A lysine, held by two aspartates from the antibody's light chain, was the most distinctive residue of this site on the FAD-binding FR-type domain of Saccharomyces cerevisiae NADH-cytochrome b5 reductase 1. All structures and binding outcomes here were predicted, and none was measured.

Target sequence: NDFQSFPLVEKTILTHNTSMYKFGLPHADDVLGLPIGQHIVIKANINGKDITRSYTPTSLDGDTKGNFELLVKSYPTGNVSKMIGELKIGDSIQIKGPRGNYHYE

Starting antibody Fv: VH: QVQLVQSGAEVKKPGSSVKVSCKASGYTFSSSNMNWVRQAPGQGLEYLGIIFPGSGIANYNEKFKGRVTITADKSTSTAYMELSSLRSEDTAVYYCARTQPFTFENPNPDVVWGQGTMVTVSS VL: DVVMTQSPLSLPVTLGQPASISCRSSQSLINYRGSSDLYWFQQRPGQSPRRLIYQASNRDSGVPDRFSGSGSGTDFTLKISRVEAEDVGVYYCMQDTQLPFTFGQGTKLEIK

Numbering is sequential along each chain. Binder residues are marked heavy or light, and unmarked residues belong to the target. At the start, light D37 and light D96 formed salt bridges with that lysine, K88, while heavy F52 covered a nonpolar patch of P7, V9, I89 and G90.

## Candidate 1

The computed binding call for heavy F102P with heavy F104Y was essentially no change, so the starting design remained the current lead. In CDR-H3, heavy F102 had hydrogen-bonded to S92 through its backbone, and heavy F104 had rested against N45 and Q94. Proline cannot donate a backbone hydrogen bond, but the pose was too uncertain to explain why it was tolerated.

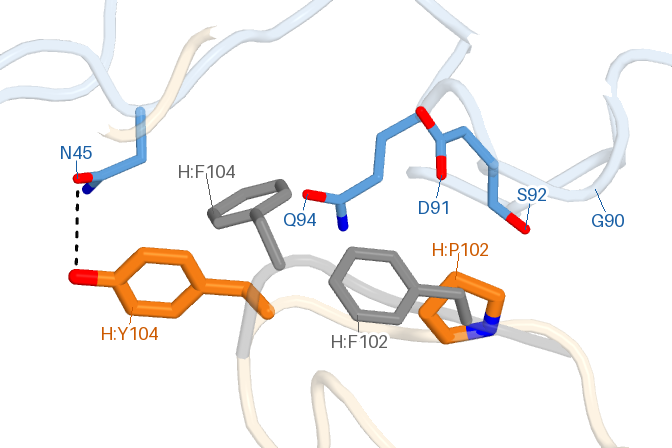
Heavy F102P and heavy F104Y, old side chains in gray and new in orange, with target N45, S92 and Q94 in blue. These views use one predicted model apiece and draw its polar contacts as dashes; a bond that most other predictions lack is treated as absent in the text.

## Candidate 2

Once heavy F52L and heavy G54P were made, the predicted interaction was undermined. In CDR-H2, the phenylalanine had covered the nonpolar patch, and the glycine had shared a backbone hydrogen bond with A28. No reliable pose emerged, and either a smaller side chain or a stiffer loop could have been responsible.

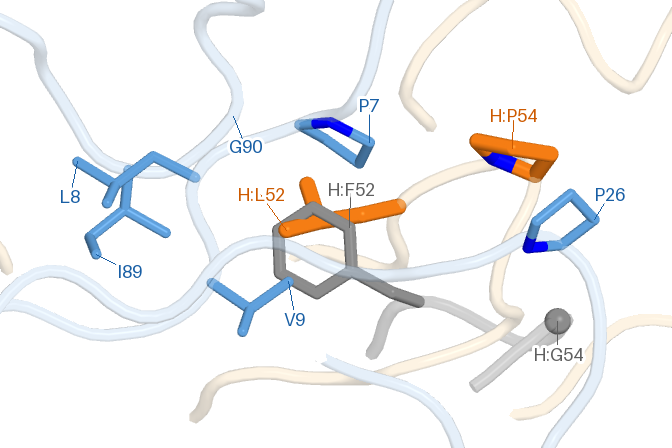
Heavy F52L and heavy G54P with target P7, V9, P26 and I89.

## Candidate 3

With light Y32H and light T97Q, the binder's expected engagement was impaired. Light Y32 in CDR-L1 had lain against the helical residues M83 and E86, while light T97 in CDR-L3 had only grazed K88. Histidine may have covered the helix less well, though neither replacement was placed with confidence.

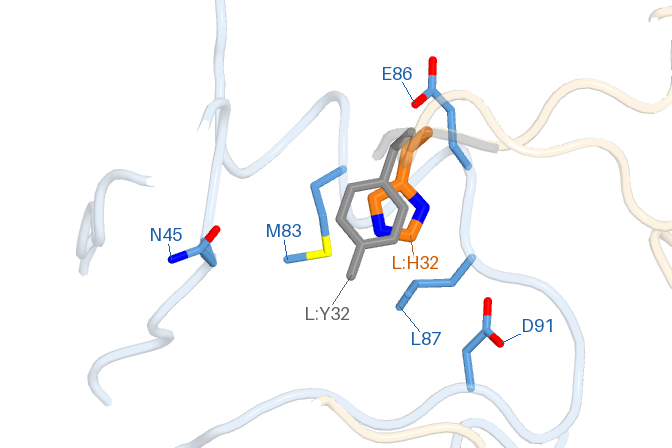
Light Y32H with target M83, E86 and L87.

## Candidate 4

The predicted binding call for heavy S55A with heavy F104Y was a loss. The serine had brushed G66 and the stretch from G24 to A28, and the phenylalanine had met N45 and Q94. One mutation removed a hydroxyl and the other added one, but the uncertain structure did not explain the loss.

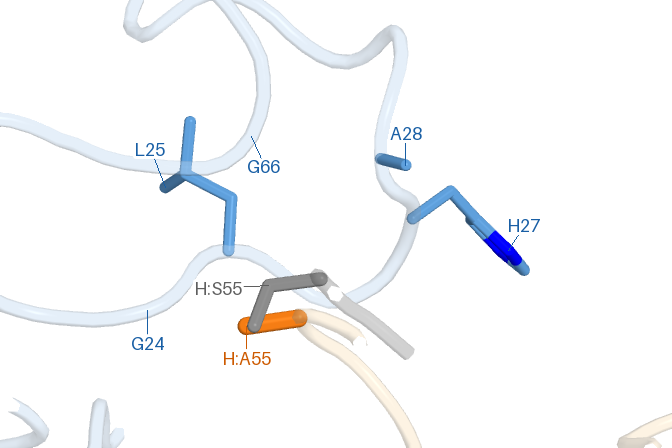
Heavy S55A with target G24, H27, A28 and G66.

## Candidate 5

After heavy I57M and heavy F104I were introduced, the modelled interaction was weaker. The pair exchanged a branched side chain on V9 for a flexible one and removed the ring beside N45 and Q94. Either could have loosened the packing, but the new contacts were unresolved.

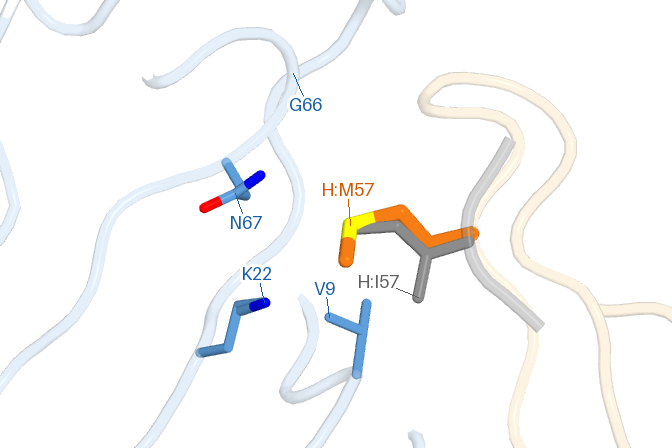
Heavy I57M with target V9, K22 and N67.

## Candidate 6

A binder carrying heavy S55L and light Y32N was expected to engage less well. Leucine added bulk where serine had skimmed G24 to A28, and asparagine replaced the ring on M83 and E86. Without a dependable pose, crowding and lost helix coverage both remained plausible.

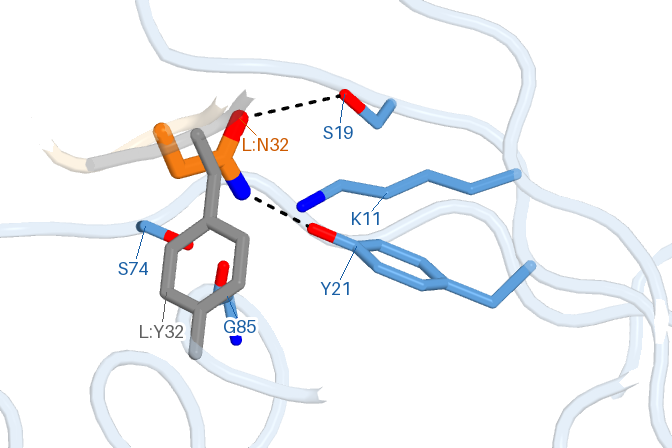
Light Y32N with target K11, Y21 and G85, the old binder laid onto the new pose.

## Candidate 7

For heavy F52L with heavy I57Y, the computed binding call was a loss. Both original residues had touched V9, in a target strand. Shrinking one while enlarging the other may have spoiled their shared fit, although the model was too uncertain to show it.

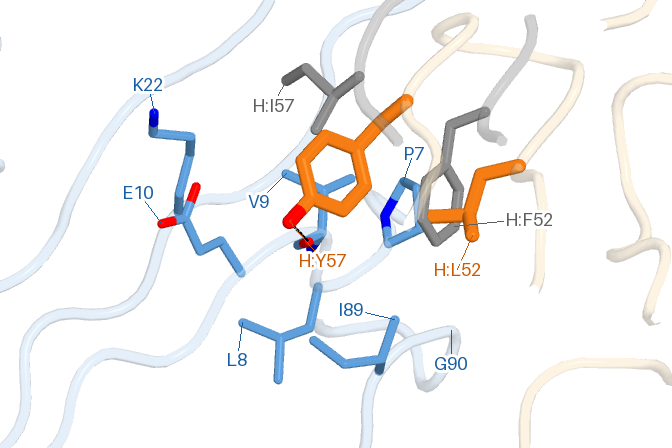
Heavy F52L and heavy I57Y with target P7, V9, E10 and K22.

## Candidate 8

Once heavy G54V and light Y32R were in place, the predicted interaction suffered. Valine added branching where glycine had approached the A28 backbone, and arginine put a flexible, charged chain where a flat ring had met the helix. The pose was unreliable, and the two effects could not be separated.

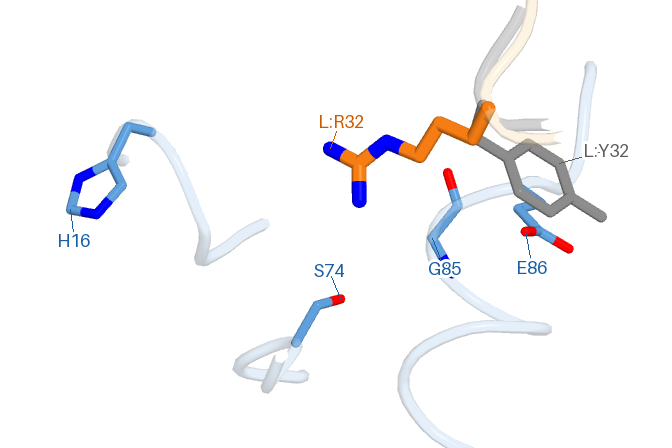
Light Y32R with target H16, G85 and E86, the old binder overlaid on the new pose.

## Candidate 9

With heavy F102R alone, predicted engagement was roughly preserved, and the current lead stood. The phenylalanine had bonded to S92 through its backbone, which arginine could in principle also do. The new contacts were uncertain, but the result suggested that the ring contributed little.

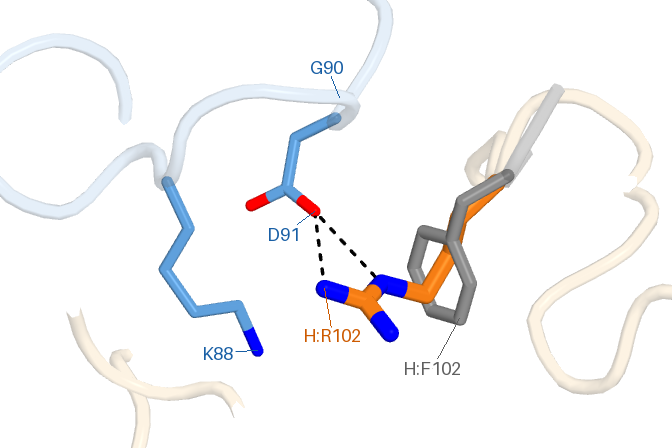
Heavy F102R with target K88, G90 and D91.

## Candidate 10

The computed binding call for heavy F102N was a gain, and this candidate became the current lead. Asparagine kept a backbone hydrogen bond with S92, added another with G90, and both touched and hydrogen-bonded to D91. A short amide apparently suited this polar stretch of strand better than a ring or a long cation did.

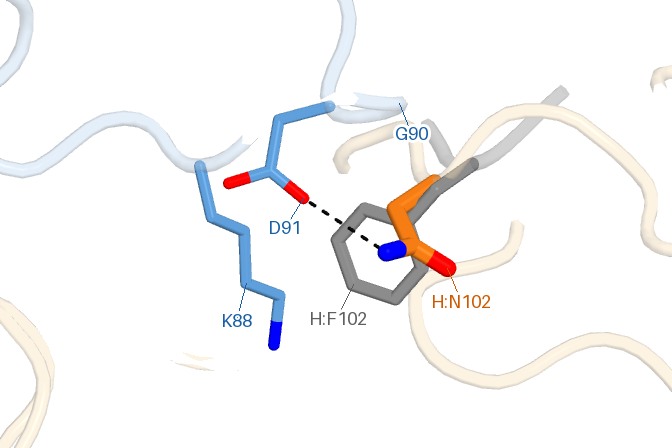
Heavy F102N with target K88, G90 and D91.

## Candidate 11

Once heavy F52I and light D37W were made, the predicted interaction was severely undermined. The pair removed the ring from the nonpolar patch and one of the charges facing K88. Bulky, neutral tryptophan cannot form that salt bridge, a plausible cost, though no trustworthy pose or single mutation confirmed it.

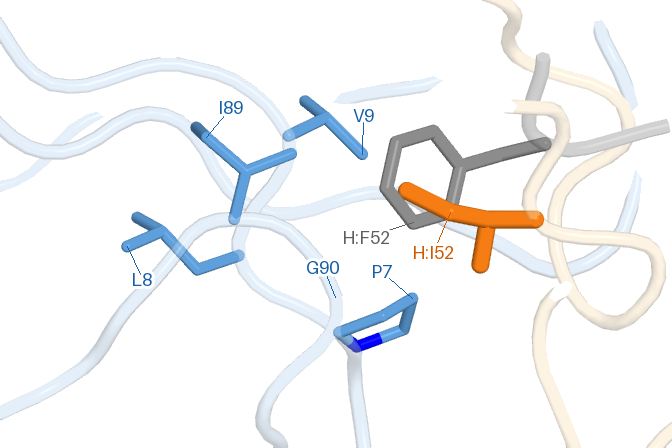
Heavy F52I with target P7, V9, I89 and G90.

## Candidate 12

When the binder took on light Y32A and light D37G, its expected engagement was greatly impaired. CDR-L1 gave up both its ring against M83 and E86 and its salt bridge to K88, and the pose was uncertain. Both large losses had replaced light D37, which pointed to its charge without isolating it.

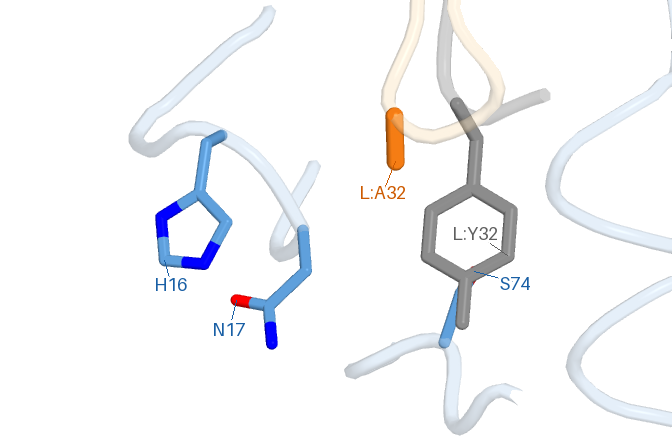
Light Y32A with target H16, N17 and S74, the old binder superimposed on the new pose.

## Candidate 13

The predicted binding call for heavy P101H with light Y32L was a loss. The binder adopted a different pose, in which light L32 met K11, I13 and G85 instead of M83 and E86. Heavy H101 grazed G90 and D91, much as the proline had grazed G90 and S92. The tyrosine may have helped set the original orientation.

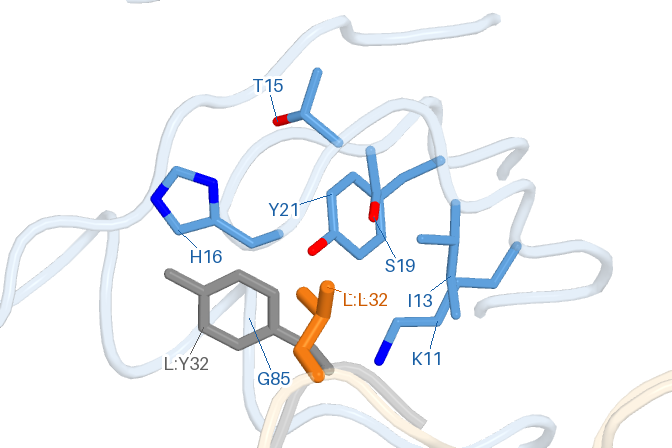
Light Y32L with target K11, I13 and G85, the old binder laid onto the new pose.

## Candidate 14

After heavy S55A was made alone, the modelled interaction stayed about level with the current lead, and the mutation was not kept. Alanine settled against G24, which serine had only brushed. Elsewhere, heavy P101 gained contact with P7 while heavy I57 lost N67, changes that may have cancelled out.

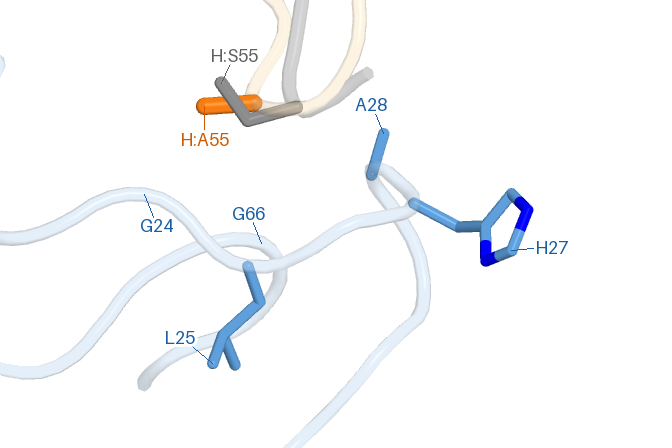
Heavy S55A with target G24, L25, H27 and A28.

## Candidate 15

Given heavy F52V and light Y32F, the binder was expected to engage more weakly. Valine offered less surface to the patch around V9, and phenylalanine kept a ring for M83 and E86 but dropped the hydroxyl. With no reliable pose, the loss could not be assigned to either.

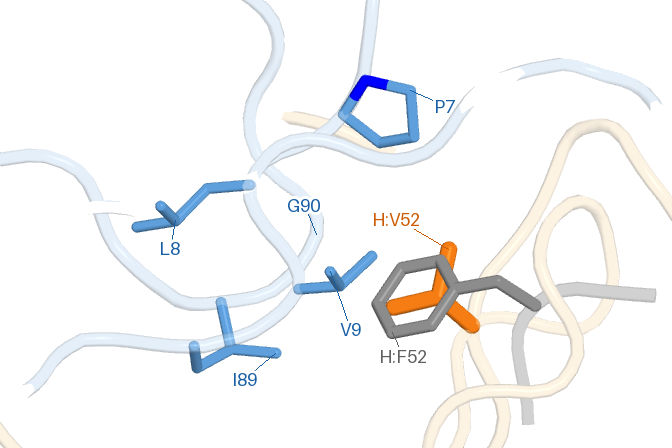
Heavy F52V with target P7, V9 and I89.

## Candidate 16

The computed binding call for heavy G54A was a loss. Alanine retained the backbone hydrogen bond with A28 and added contact with P26, so the contacts did not explain the result. The loop may have needed a backbone shape that glycine adopts more easily.

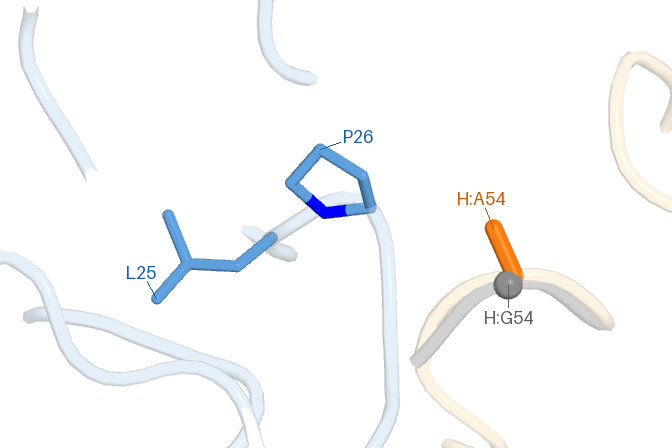
Heavy G54A with target L25 and P26.

## Candidate 17

Once heavy F104S and light L99I were made, the predicted interaction was slightly strengthened, and both entered the current lead. Serine gave up the ring's contact with N45 and only skimmed Q94, while isoleucine stayed on I89. Heavy I57 lost N67, and heavy N102 lost its hydrogen bonds to G90 and D91. These contacts did not account for the small gain.

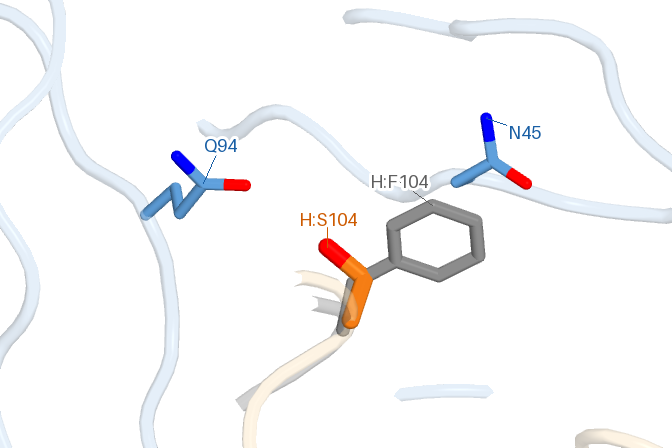
Heavy F104S with target N45 and Q94.

## Candidate 18

When the binder took on heavy N33F and light I99L, its predicted engagement was greatly enhanced, and both were kept. In CDR-H1, asparagine had scarcely reached G90, whereas phenylalanine covered P7, V9, I89 and G90. Heavy F52 gave up I89 and G90 and gained G24, while heavy I57 gained E10 and K22.

The restored light L99 touched I89 just as isoleucine had. Fuller burial of the nonpolar patch under two rings was therefore the likelier cause, although heavy N33F was never tested alone.

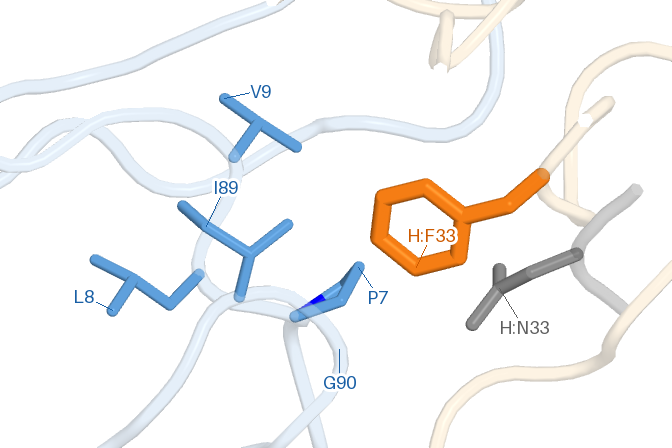
Heavy N33F with target P7, V9, I89 and G90.

## What the predictions favored

Candidate 18 was the best design overall, with predicted binding far better than the start and a moderately confident interface. It differed from the start by heavy N33F, heavy F102N and heavy F104S.

Final sequence: VH: QVQLVQSGAEVKKPGSSVKVSCKASGYTFSSSFMNWVRQAPGQGLEYLGIIFPGSGIANYNEKFKGRVTITADKSTSTAYMELSSLRSEDTAVYYCARTQPNTSENPNPDVVWGQGTMVTVSS VL: DVVMTQSPLSLPVTLGQPASISCRSSQSLINYRGSSDLYWFQQRPGQSPRRLIYQASNRDSGVPDRFSGSGSGTDFTLKISRVEAEDVGVYYCMQDTQLPFTFGQGTKLEIK

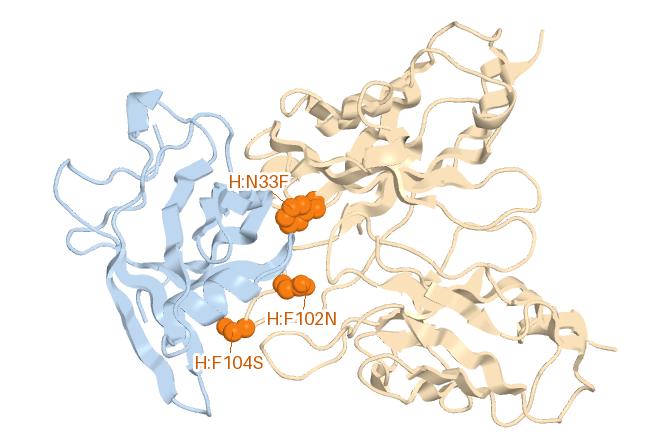
The final complex, with the target in pale blue, the binder in pale orange and side chains that differ from the start as orange spheres.

The predictions favored aromatic rings at heavy 33 and heavy 52 over the patch of P7, V9, I89 and G90, flanked by aliphatic side chains at heavy 57 and light 99. They preferred a short amide at heavy 102, which in the final model again hydrogen-bonded to G90, D91 and S92, and glycine at heavy 54. Heavy 104 did not need a ring, and heavy 55 tolerated alanine alone.

On the light chain, the models favored aspartates at light 37 and light 96 around K88, supported by a hydrogen bond from light Y39, and tyrosine at light 32 against the helix. The changes to avoid were adding a side chain at heavy 54, shrinking heavy F52, replacing light Y32 and, above all, removing the charge of light D37. Only the first of those warnings rested on a single mutation, and the others were inferred from pairs.